Interviewer: A tyrosine, second from the end of the chain, marks this site on YwjG, an uncharacterized Bacillus subtilis protein.

The target is: MLKIFTTQLTGIFSRIQDKESDAIEDGARLLAQAVISGHSIYLYGANELQGVFYEATESKEPFPSVKAFPENAEEVTESDRVLMFCSGTGTAEEQELAKELYEKGAGVVCVSPAAKDSAGIEQYCDVHIDSKLKMPLVPDEDGTRYGFPSLMTALYVYHALSFTLKEILQEYA

The starting minibinder, our first baseline, is: MTPEQREFRKAVLRIVRDSIFDILKEVKDHPEDFTREDIERMFEEVAAIARTADPQLAKGLKSLEDVAIAFL

Computed backbone of the complex, before any changes:
């Protein structure tokens, strides 16, 4: 089972690297605007994806200008940027939040698997990064599946954004 | 928003974002080549491009313009 999980997870990372590099660059460039202007990157993480915020603030290499997404979106200004790690393809509540942020002119980068017919959160964000995690990775004996590494794939995208942002900021520092 | 409108907006967002970074880099590296009026004109041109796709893309530009002016 671990070999299957590792193979599938490595495949997801490779597909993100191969297919999402432009979206990662777009997202990092948008987020960099907040850092350069002395404003905030608000990080939203659904459920277990709150772990991305912990990595961003508590690691040895913290993410610049990051703040926890506020309970009230009114605190977010048009000079701030938002990084959303969404539940699934984006809940109705998350989509409504993204719409509200769009109306404020805040730049929104969303990370989630792409929805069928683009019906998910991607329709309400400025940049969407497809996390490629659509189903559990390990087949069980009864034909069901388990092993849904949502935080692992989110952290891969997070690090890709972090490395890209660092490179951008060094170029314009 | 139609899929076509969404793709156009995405393309314009890229242009606007990249133009902002080009302006910031040029002013930071060569402040003697720019006046305040030059920077204001360049950012108004970026804002005008943004508005062709979505007025919301022109929001937040003032804070970035202020950064460019501070390099002078």
């Amino acid at each position: 089972m671990l070999k299957i999980f590792t193979t599938q997870l490595t495949g997801i990372f490779s597909r993100i690297q191969d297919k999402e590099s432009d979206a990662i660059e777009d997202g990092a460039r948008l987020l960099a605007q907040a850092v350069i202007s002395g404003h905030s990157i608000y990080l939203y993480g659904a459920n277990e994806l709150q772990g991305v915020f912990y990595e961003a603030t508590e690691s040895k290499e913290p993410f610049p200008s990051v703040k926890a997404f506020p309970e009230n979106a009114e605190e977010v200004t048009e000079s701030d940027r938002v990084l959303m790690f969404c539940s699934g393809t984006g809940t109705a509540e998350e989509q409504e939040l993204a719409k509200e942020l769009y109306e404020k002119g805040a730049g929104v980068v969303c990370v989630s698997p792409a929805a069928k017919d683009s019906a998910g959160i991607e329709q309400y964000c400025d940049v969407h990064i497809d996390s490629k995690l659509k189903m559990p990775l390990v087949p069980d004996e009864d034909g069901t599946r388990y092993g849904f590494p949502s935080l692992m794939t989110a952290l891969y995208v997070y690090h890709a954004l972090s490395f890209t942002l660092k490179e951008i900021l060094q170029e314009y520092a | 928003m139609t899929p076509e409108q969404r793709e156009f907006r995405k393309a314009v967002l890229r242009i606007v974002r990249d133009s902002i970074f080009d302006i910031l880099k040029e002013v930071k590296d060569h402040p003697e080549d720019f006046t305040r009026e030059d920077i204001e004109r360049m950012f108004e041109e970026v804002a005008a491009i943004a508005r062709t796709a979505d007025p919301q893309l022109a929001k937040g530009l003032k804070s970035l313009e202020d950064v460019a002016i501070a390099f002078l």

What meets that tyrosine?

Designer: Binder F21, K25 and K28, in helix 1, rest against it, target Y172. Binder helix 3 stretches from target Y102 to S37. All structures and binding effects here are model predictions, so experiments might disagree.

Interviewer: What do the binder swaps R6Q and K59R do?

Designer: The predicted effect is negative. In helix 3, R59 adds a salt bridge to target E78, while Q6 hydrogen-bonds to the backbone of target Q123. But binder Q56 leaves target Y102 and E103, which may outweigh those gains.

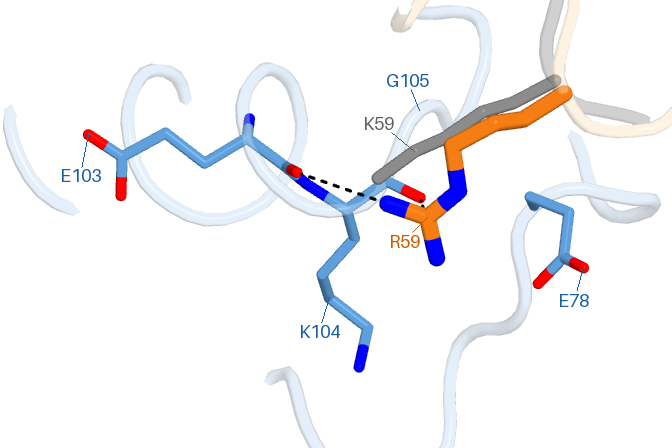
K59R near target E78, E103 and K104, with the old side chain gray, the new one orange and the target blue. In every panel, a dashed line is a polar contact in that particular model; the text counts only contacts that most of the models share.

Interviewer: And R6Q with R17K and Q56H?

Designer: This mutant also has a negative predicted effect. In helix 1, K17 lacks arginine's salt bridge and hydrogen bond to target D26. H56 keeps target E103 but loses Y102, and Q6 only grazes the target. Any of these could contribute.

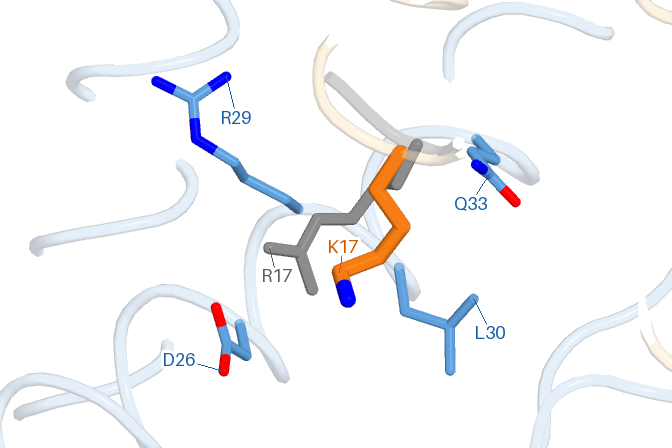
R17K beside target D26, R29 and L30.

Interviewer: What about D18L and I20T, in helix 1?

Designer: They come out negative in the prediction. L18 brushes target R29 as aspartate did, and T20 loses a faint contact with target Q33. These small changes explain little, though binder D54 and K59 also lose hydrogen bonds.

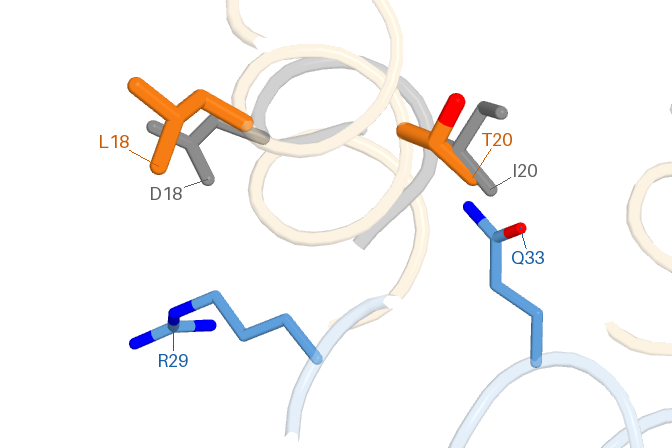
D18L and I20T with target R29 and Q33.

Interviewer: How do Q56A, K59L and L64Q fare?

Designer: The predicted effect is strongly negative, and the binder cannot be placed reliably. The original helix 3 residues cover target Y102, E103, E78 and Q33, so perhaps too much support changes at once.

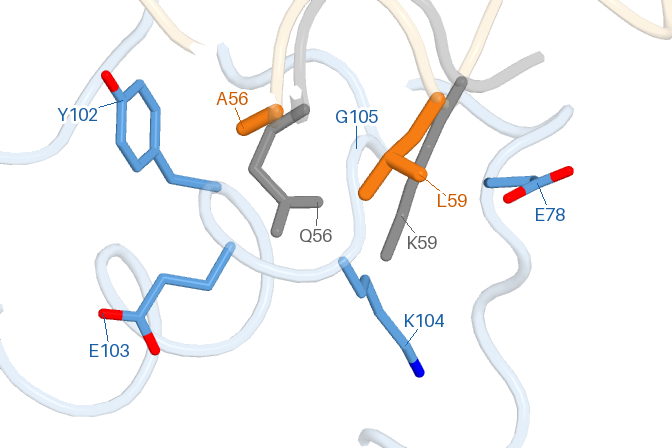
K59L and Q56A with target E78, Y102 and E103.

Interviewer: And I20T, D54G and S63D?

Designer: Again the predicted effect is strongly negative, with no dependable structure. Glycine removes the loop side chain that bonds to target Y102, and aspartate puts a charge where serine bonds to target S79. I cannot separate the three swaps.

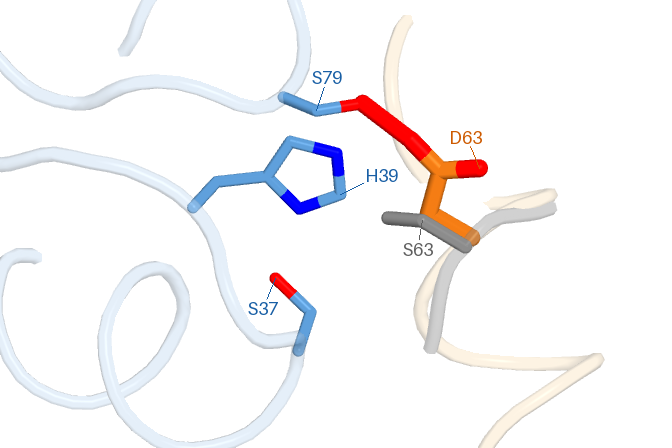
S63D with target S37, H39 and S79.

Interviewer: What happens with R17Y and L64D?

Designer: The predicted effect is neutral, so the baseline stays. Y17 gives up the salt bridge to target D26 and lies against L30 and Q33. D64 trades leucine's packing on target Q33 for a hydrogen bond, adding a salt bridge to target R81. Gains and losses may cancel.

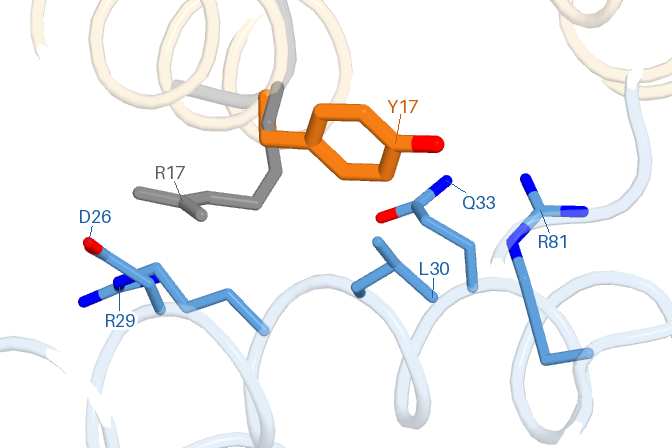
R17Y among target D26, L30 and Q33.

Interviewer: Take R9Y, R17D and D18Q.

Designer: Their predicted effect is negative. Y9 hydrogen-bonds to target D126 and D17 to target Q33, while Q18 stays peripheral. Both arginines' salt bridges, to target D126 and D26, disappear, which may be the cost.

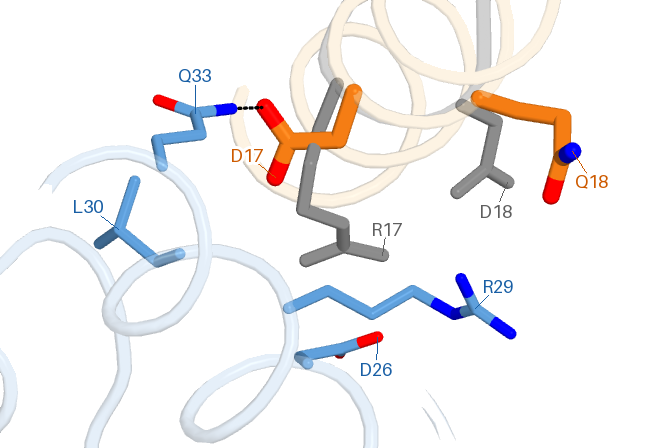
R17D and D18Q near target D26, R29 and Q33.

Interviewer: What about Q56F and F71Y, in helix 3?

Designer: The predicted effect is positive, and both enter the baseline. F56 keeps glutamine's partners, target Y102 and E103, but offers them a broad aromatic face. Y71 hydrogen-bonds to target Y172, where phenylalanine, lacking a hydroxyl, made no lasting contact. Either could be responsible.

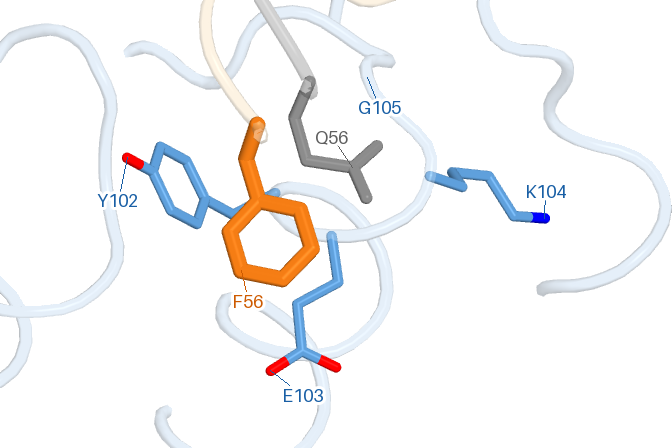
Q56F beside target Y102 and E103.

Interviewer: And S63M with L64Y?

Designer: A large negative effect is predicted, leaving no trustworthy arrangement. In the baseline, S63 skims target S37, H39 and S79, and L64 sits against target Q33. Bulkier side chains may not fit there.

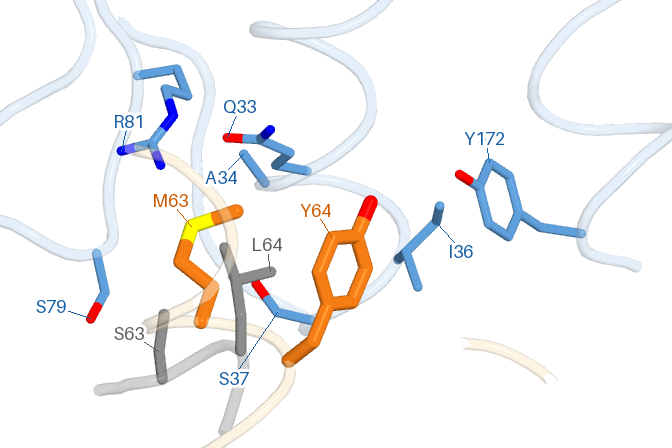
S63M and L64Y with target Q33, S37 and S79.

Interviewer: How about R9F with L64N?

Designer: That mutant is strongly negative too in the prediction, and its placement is uncertain. Phenylalanine cannot reproduce arginine's hydrogen bond to target Y102 or salt bridge to D126, and asparagine offers target Q33 less nonpolar surface. Neither swap is isolated.

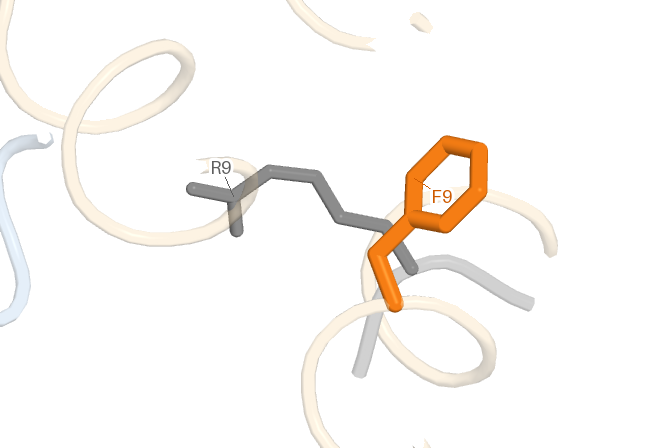
R9F, with the old binder laid onto the new pose and no target residue near enough to draw.

Interviewer: What do S19L, I20T and I39V give?

Designer: A positive predicted effect, so all three join the baseline. Position 19 in helix 1 and position 39 in helix 2 have no stable target contact before or after, and position 20 still grazes target Q33. Binder K59 gains packing against target E78, but the contacts do not really explain the result.

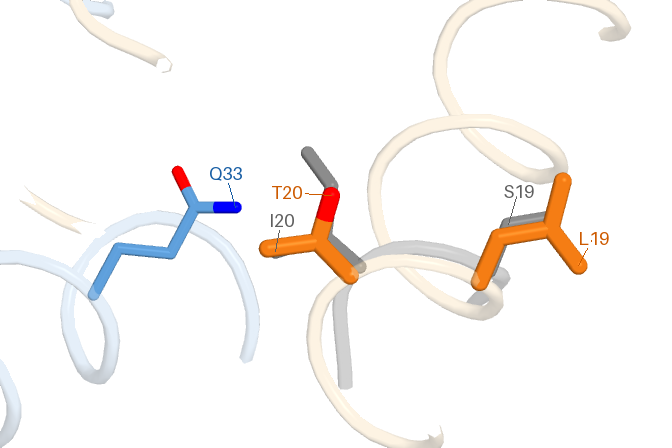
I20T and S19L with target Q33.

Interviewer: And R17L with D18L?

Designer: The predicted effect is positive, and the pair is carried forward. R17 had a salt bridge to target D26 but sat near the like-charged target R29. L17 nestles against both and target L30, while L18 now presses on R29. Relieving repulsion and covering that arginine's hydrocarbon stem may help. D18L appeared earlier in a negative mutant, so context seems to matter.

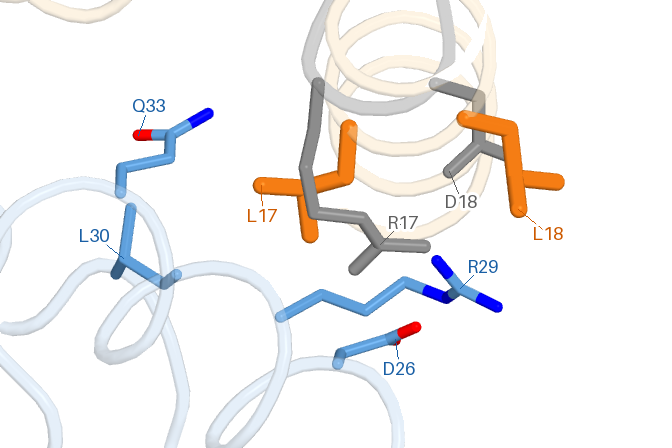
R17L and D18L beside target D26, R29 and L30.

Interviewer: What follows from R6H and D54K?

Designer: Essentially no predicted change, and neither is kept. H6 loses the hydrogen bond to target S118. K54 exchanges a bond to target Y102 for a salt bridge to target D126, while binder R9 loses both partners. One cation may simply replace another.

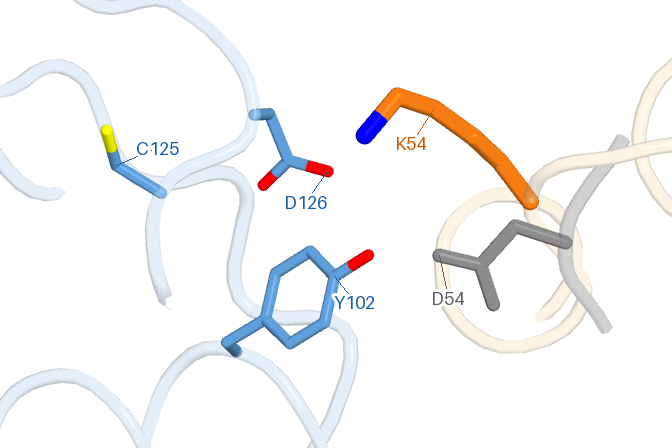
D54K near target Y102 and D126.

Interviewer: Consider R14F and F56V.

Designer: Their predicted effect is neutral, leaving the baseline alone. F14 forfeits salt bridges to target D22 and D26, and V56 retains target E103 but not Y102. New bonds from binder R6 to the backbone of target E122 and Q123 might compensate.

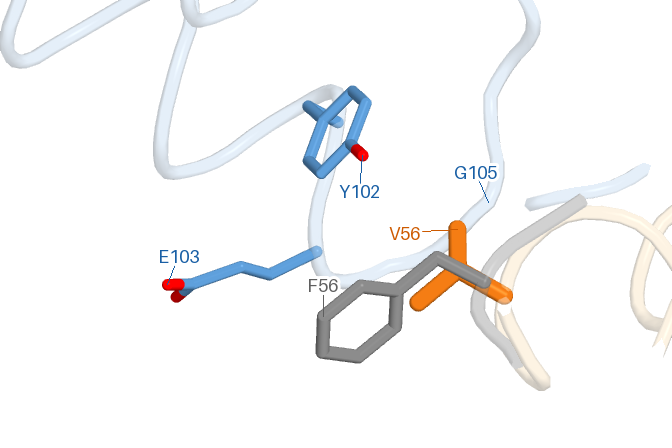
F56V with target Y102 and E103.

Interviewer: And R9N, L24V and K25V?

Designer: Neutral again in the prediction, so they are set aside. N9 loses target Y102 and D126, and V25 lacks lysine's hydrogen bonds to the target's terminal backbone. Both valines still touch target Y172, suggesting that packing may suffice there.

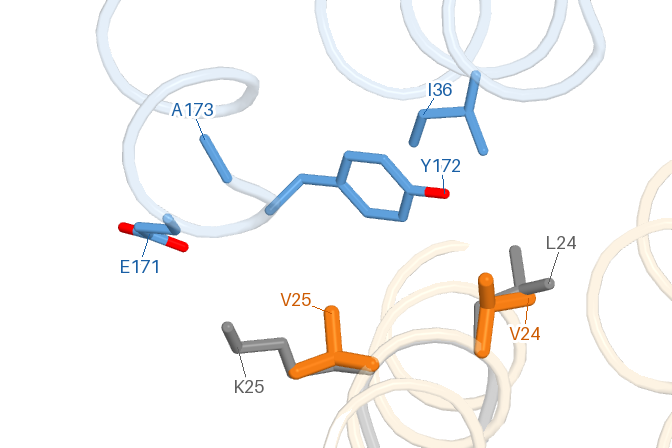
K25V and L24V near target E171, Y172 and A173.

Interviewer: What if F56Q and Y71F restore the starting residues?

Designer: The predicted effect is neutral, and the baseline keeps F56 and Y71. Q56 still meets target Y102 and E103, adding a bond to the latter's backbone, while F71 loses the bond to target Y172. The earlier advantage seems to depend on the surrounding sequence.

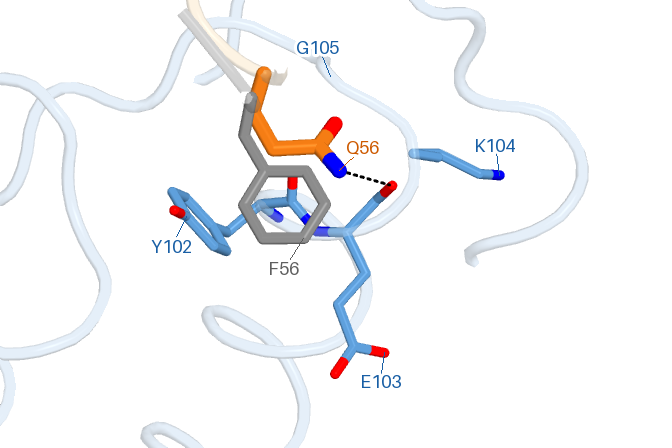
F56Q beside target Y102 and E103.

Interviewer: How do R14K, L57N and G60E fare?

Designer: Together they have a negative predicted effect. N57 gains a hydrogen bond to target Y102, and E60 one to target S79. However, K14 holds only target D26, losing D22, and binder R9 loses its salt bridge to target D126. The new polar groups may not repay the cost of shedding water.

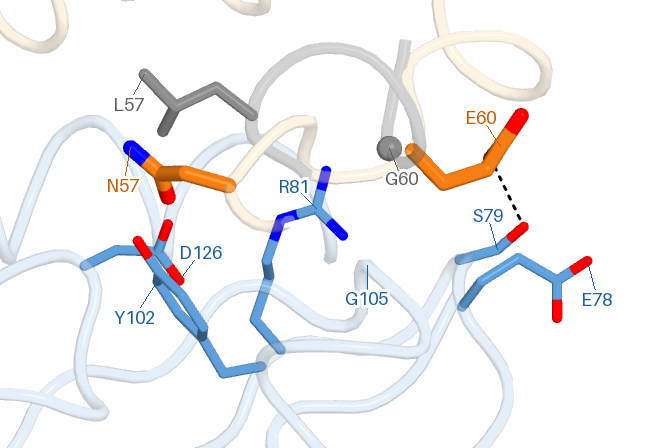
G60E and L57N among target E78, S79, R81 and Y102.

Interviewer: Which design is best overall?

Designer: The one carrying R17L, D18L, S19L, I20T, I39V, Q56F and F71Y. Against the start, its predicted effect is strongly positive, and its interface is modelled with confidence.

Its sequence is: MTPEQREFRKAVLRIVLLLTFDILKEVKDHPEDFTREDVERMFEEVAAIARTADPFLAKGLKSLEDVAIAYL

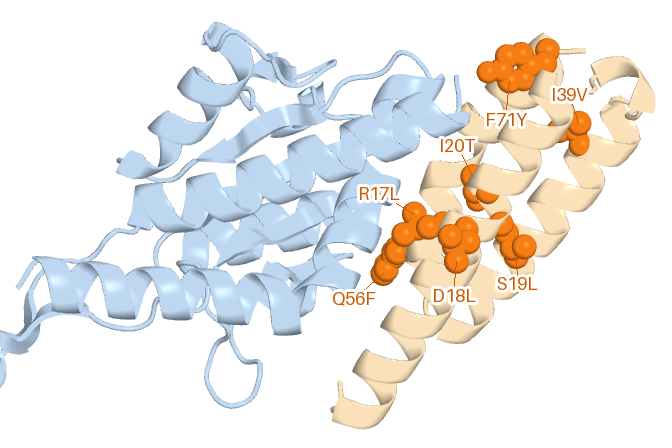
The final complex, with the target pale blue, the binder pale orange and side chains that differ from the start as orange spheres.

Interviewer: So what does this target want from a binder?

Designer: The predictions favor a nonpolar middle on helix 1, with leucines at 17 and 18 against target R29, and F21 and L24 against target Y172. Binder R9 and R14 pair with target aspartates, and K25 and K28 bond to the target's terminal backbone, though mutants replacing R9, R14 or K25 can break even.

On helix 3, they favor K59 near target E103, small residues at 60 and 63, and leucine at 64 against target Q33. F56 beside target Y102 and Y71 bonded to target Y172 suit the site but appear dispensable in the final sequence.

They argue against adding bulk at 63 and 64 together, or changing 56, 59 and 64 at once. Position 64 deserves particular care, since only the mutant placing aspartate there, within reach of target R81, avoids a large predicted loss. Every mutant combines swaps, so these preferences are firmer for combinations than for single residues.